# Design review: an antibody Fv against acyl-CoA thioesterase

The target is an acyl-CoA thioesterase, or possibly one domain of it, an enzyme that hydrolyses acyl-CoA thioesters.

Target sequence: MIEPEQIVERRTEIVFPNDANHHGTLFGGKALAMMDIVAGIAAARAFRRTFVTASMDRIDFRAPIKVGEFAETIARIAKVGRTSVTLEVELWAENPANGERRLATVGTFVMVAVDKDGHPTPLR

Starting Fv: VH: QVQLQQSGPGLVKPSQTLSLTCTVAGGSSSISDDWYSWIRQPAGKGLEWIGRIYNGEWTKYNPSLKSRVTISVDTSKNQFSLRLSSVTAEDTAVYYCARRDDKKPIPLGVMDVWGKGTTVTVSS VL: AIRMTQSPSSLSASVGDRVTITCQASQDIHSELNWYQQKPGKAPKLLIYVANILHTGVPSRFSGSGFGTDFTFTISSLQPEDIATYYCQQRQNLFKTFGQGTKLEIK

The site spans several strands and nearby loops. It mixes acidic target residues (E3, E5, E88, E90) and basic ones (R58, R62, R76, K79, R101) with nonpolar surfaces (P4, A78, W92, L103, V106).

Binder residues are labelled VH or VL and numbered sequentially along each chain; residues without a chain label belong to the target. All structures and binding effects here are computed predictions, not measurements.

## 1. VH I106→L

VH I106, in CDR-H3, only grazes E88. Leucine here is predicted to be damaging, so the starting design remains the running best. The mutant has no reliable pose to inspect. Since the two side chains are isomers, the loop may be sensitive to their shape.

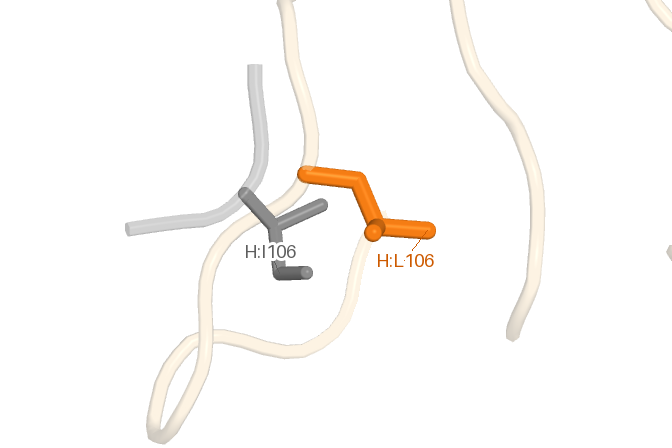
VH I106→L has no target residue near enough to draw; close-ups show the old side chain in gray, the new in orange and target residues in blue. The close-ups each come from a single predicted structure, whose polar contacts are dashed; some don't hold up in repeat predictions, and the text doesn't count them.

## 2. VH P105→L and VL L94→Q

VH P105 rests against D60 and V106, and its backbone hydrogen-bonds to R62. VL L94, in CDR-L3, lies against E3 and E5. The pair is predicted to be tolerated, without a gain, and is not kept.

The leucine retains the D60 and R62 contacts and trades V106 for R58. The glutamine stays against E5 and hydrogen-bonds to E3 and the P4 backbone, while VH R52 loses its salt bridge to E3. These gains and losses may cancel.

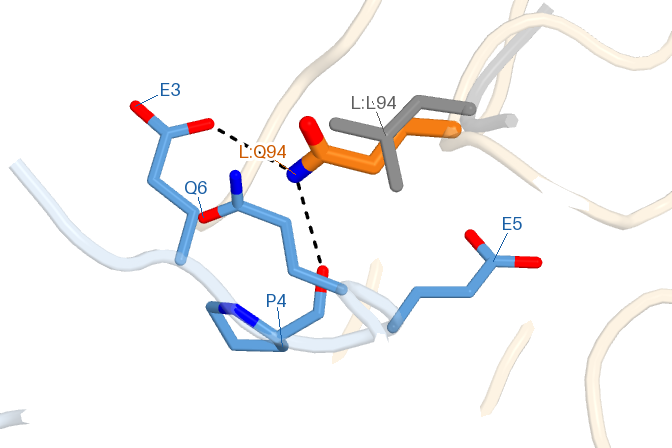
VL L94→Q is shown with target E3, P4, E5 and Q6.

## 3. VH D33→Q and VH R100→N

Both original residues form salt bridges, VH D33 in CDR-H1 with K79 and VH R100 in CDR-H3 with E88. The modelled interaction gets much weaker, and the changes are dropped. No dependable pose emerges. Neutral amides probably cannot replace the charge pairing, though neither change can be blamed alone.

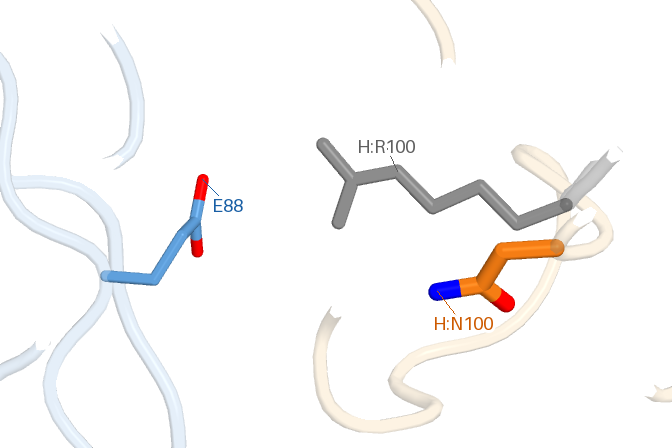
VH R100→N is shown beside target E88.

## 4. VH K103→D

VH K103, in CDR-H3, has no lasting contact with the target. Reversing its charge leaves the modelled interaction about the same, and the running best stands. Aspartate finds no steady partner either, which likely explains the indifference.

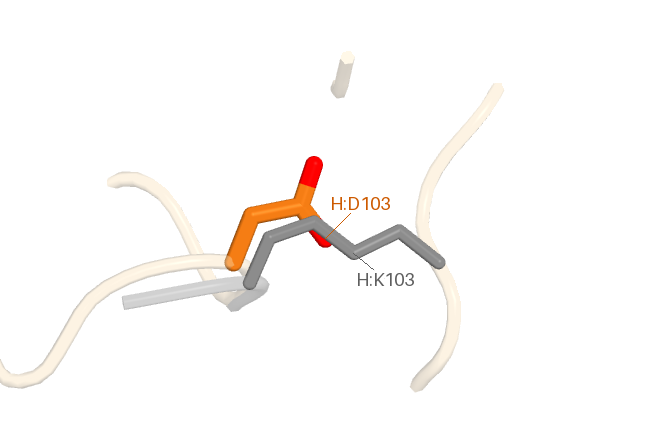
VH K103→D is shown with no target residue close enough to draw.

## 5. VL I53→T

VL I53, in CDR-L2, sits against L103. Threonine is predicted to be advantageous, and this mutant becomes the running best. The new residue only brushes L103, so contacts do not explain the gain. A smaller, polar side chain may be more comfortable if the position is partly exposed to water.

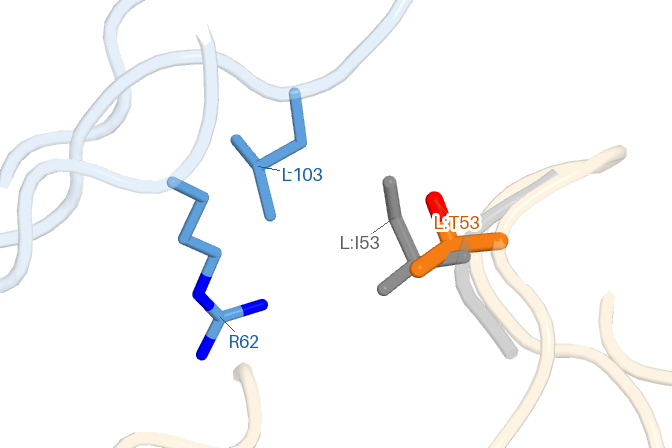
VL I53→T appears with target R62 and L103.

## 6. VH I106→P

In the running best, VH I106 makes no steady target contact. Proline is predicted to be tolerated but brings no advantage, and is not carried forward. It likewise has no regular partner. Its neighbours make what may be an even trade: VH P107 settles against E90, while VH P105 loses D60 and its backbone hydrogen bond to R62.

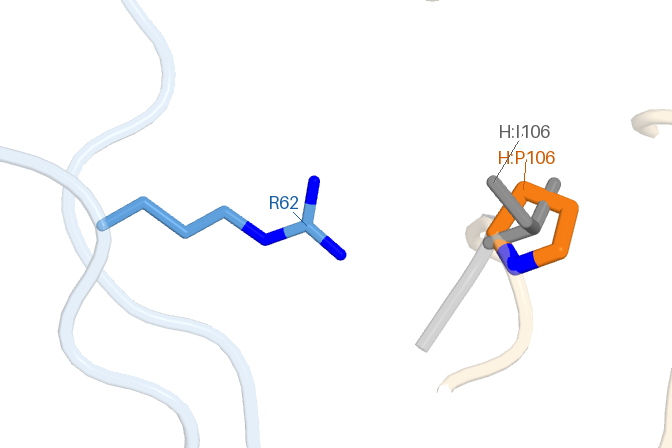
VH I106→P is shown with target R62.

## 7. VH D102→T

The backbone of VH D102, in CDR-H3, hydrogen-bonds to R58. With threonine the modelled interaction is essentially unchanged, so aspartate stays. Threonine holds no consistent contact, suggesting that the lost bond contributes little.

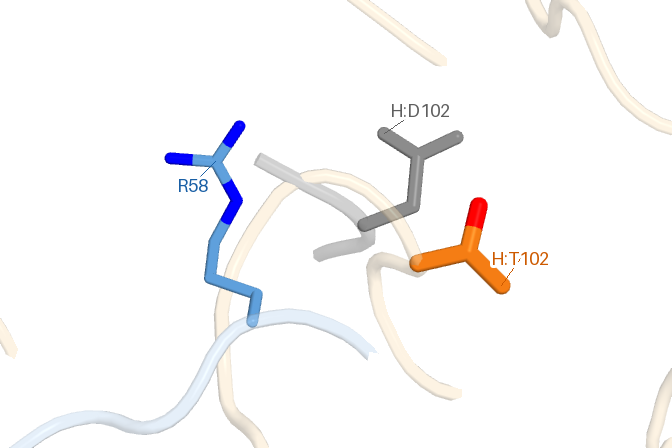
VH D102→T appears beside target R58.

## 8. VH W58→Y

VH W58, in CDR-H2, leans on P4. The change is predicted to be tolerated, with no gain, and is not adopted. Tyrosine touches both P4 and K79, but VH R52 loses its salt bridge to E3, VH Y54 its hydrogen bond to the A78 backbone, and VH N55 its contact with K79. Either aromatic ring seems adequate against P4.

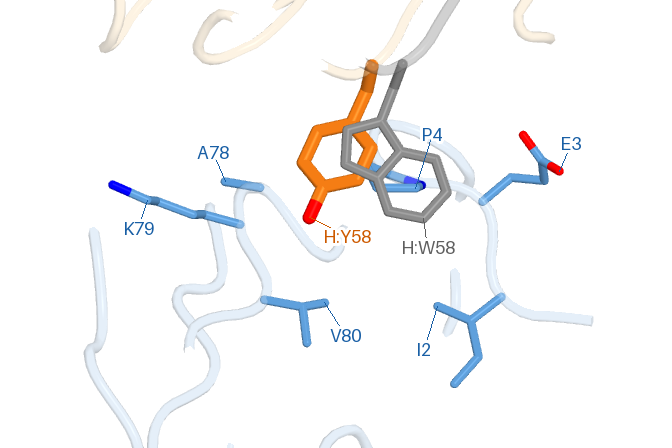
VH W58→Y is shown among target I2, E3, P4, A78, K79 and V80.

## 9. VH Y54→L and VH P107→A

VH Y54, in CDR-H2, contacts P4, E5 and A78 and hydrogen-bonds to the A78 backbone. VH P107, in CDR-H3, just reaches E90. The modelled interaction gets much stronger, and both changes enter the running best.

Leucine keeps only P4, and alanine still skims E90. VH P105 moves from D60 to R58, and VH L108 loses its packing with R76 and E88. These contacts do not account for the gain. Less bulk in CDR-H2 or a freer CDR-H3 backbone might relieve strain, but the two effects cannot be separated.

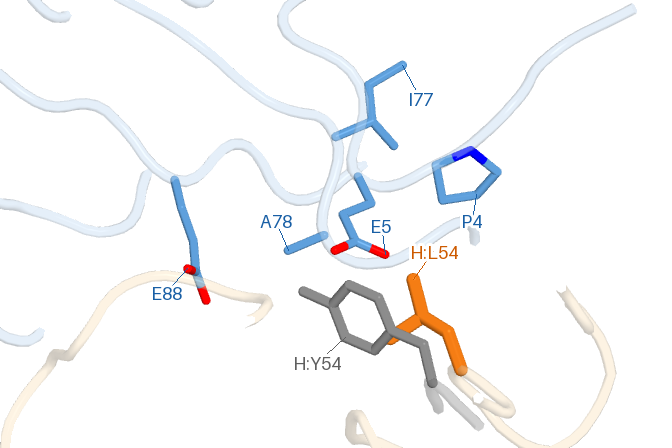
VH Y54→L appears with target P4, E5, I77, A78 and E88.

## 10. VH R52→N and VH K60→N

In CDR-H2, VH R52 forms salt bridges with E3 and E5 and hydrogen-bonds to the P4 backbone. VH K60 lies along E3 and pairs with its charge. Replacing both is predicted to be severely damaging, and the running best stands. The mutant cannot be placed with confidence. Short, neutral asparagines probably lack the reach and charge this acidic loop calls for.

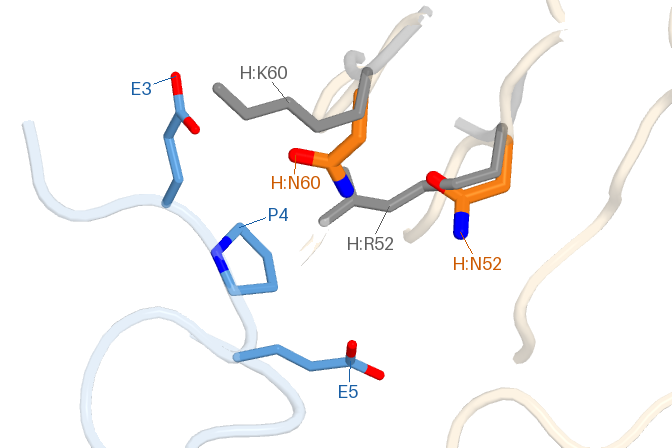
VH R52→N and VH K60→N are shown with target E3, P4 and E5.

## 11. VH P105→I

VH P105 now rests against R58 and V106. With isoleucine the modelled interaction gets weaker, so proline stays. Isoleucine touches the same residues, leaving the loss unexplained by contacts. Leucine is tolerated here in mutant 2, so branching close to the backbone may be the problem, although that mutant has a different background and a second change.

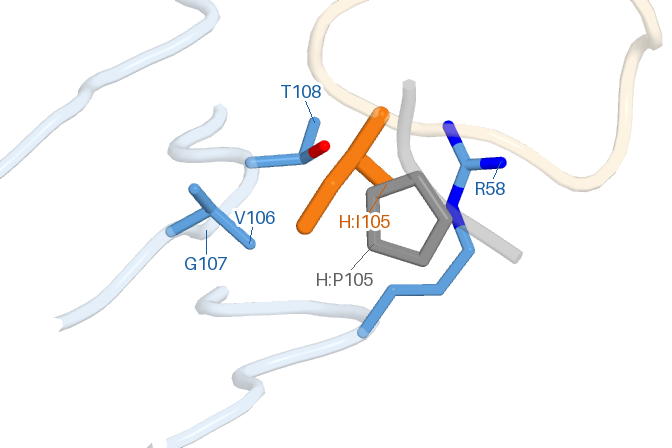
VH P105→I appears with target R58, V106, G107 and T108.

## 12. VH I106→P

VH I106, now next to VH A107, lightly touches E88. Proline is predicted to be advantageous and joins the running best. It nestles against E90 and L103. VH P105 exchanges R58 for E88 and G107, and VH W58 gains V80.

The same change is neutral in mutant 6, whose background differs only by the changes of mutant 9. Plausibly, proline shapes the loop more usefully when followed by alanine than in the middle of three prolines.

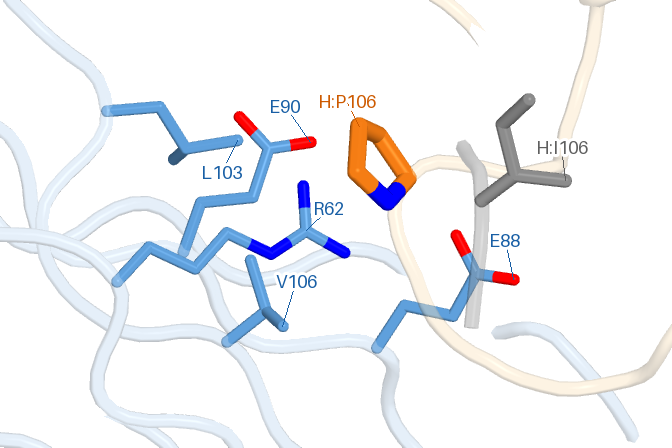
VH I106→P is shown among target R62, E88, E90, L103 and V106.

## 13. VL S31→T

VL S31, in CDR-L1, sits against W92 and hydrogen-bonds to R101. Threonine is predicted to be damaging and is not kept. It touches R101 but loses both the hydrogen bond and W92, perhaps because its extra methyl displaces the hydroxyl. Elsewhere, VH W58 gains I2 and VH R52 loses its salt bridge to E3.

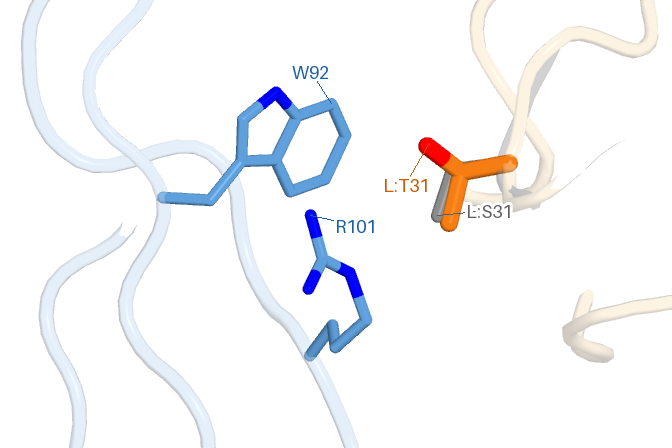
VL S31→T appears with target W92 and R101.

## 14. VH L108→R

VH L108, in CDR-H3, fits among E5, R76, A78 and E88. The modelled interaction gets far weaker with arginine, and leucine stays. No trustworthy pose is available. Despite the nearby glutamates, a long, positive side chain may crowd this space and repel R76.

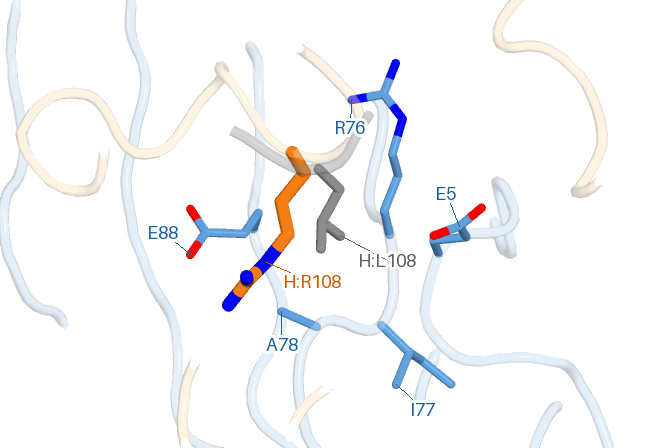
VH L108→R is shown with target E5, R76, I77, A78 and E88.

## 15. VH W58→S and VL R91→S

VH W58 covers P4 and V80. VL R91, in CDR-L3, forms a salt bridge with E90 while lying near the like-charged R76. Together the serines are predicted to be highly damaging, and both are dropped. The mutant has no well-defined pose. Lost aromatic packing, lost charge pairing or both could be responsible.

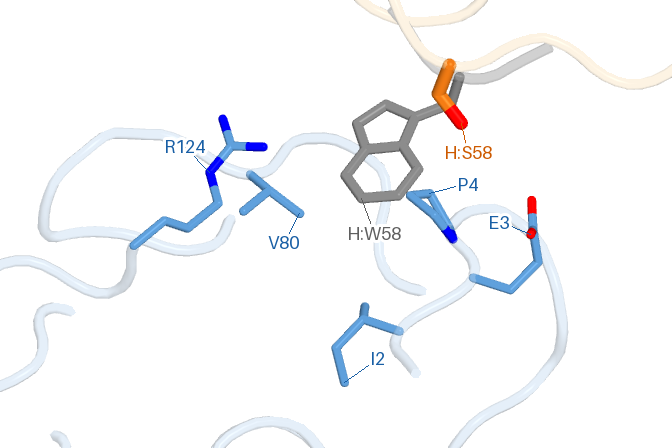
VH W58→S, laid onto the earlier design's pose, is shown with target I2, E3, P4, V80 and R124.

## The best design

Mutant 12 is the overall best, carrying VH Y54→L, VH I106→P, VH P107→A and VL I53→T. Its modelled interaction is much stronger than that of the starting design, and its interface is predicted with confidence.

Final Fv: VH: QVQLQQSGPGLVKPSQTLSLTCTVAGGSSSISDDWYSWIRQPAGKGLEWIGRILNGEWTKYNPSLKSRVTISVDTSKNQFSLRLSSVTAEDTAVYYCARRDDKKPPALGVMDVWGKGTTVTVSS VL: AIRMTQSPSSLSASVGDRVTITCQASQDIHSELNWYQQKPGKAPKLLIYVANTLHTGVPSRFSGSGFGTDFTFTISSLQPEDIATYYCQQRQNLFKTFGQGTKLEIK

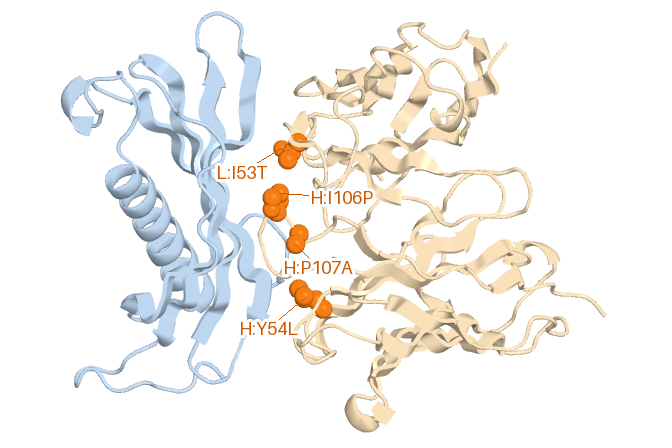
The final complex shows the target in pale blue and the binder in pale orange, with side chains that differ from the start as orange spheres.

## What this target wants from a binder

The predictions favor matched charges: VH R52 and VH K60 at the acidic loop containing E3 and E5, VH D33 at K79, VH R100 at E88, and VL R91 at E90. The evidence comes from paired changes, so the worth of each salt bridge is uncertain.

They also favor nonpolar packing, with leucine at VH 108 and an aromatic ring at VH 58 against P4. In CDR-H3, prolines at VH 105 and VH 106 suit the strand surface when combined with alanine at VH 107 and, in CDR-H2, leucine at VH 54. Small polar residues do well at VL 31 (serine) and VL 53 (threonine), while VH 102 and VH 103 appear permissive.

The predictions argue against neutralizing the salt-bridging residues in pairs, or shrinking VH 58 and VL 91 together. They also disfavor arginine at VH 108, isoleucine at VH 105, leucine at VH 106 and threonine at VL 31. A neutral CDR-H3 change deserves another look once its neighbours differ.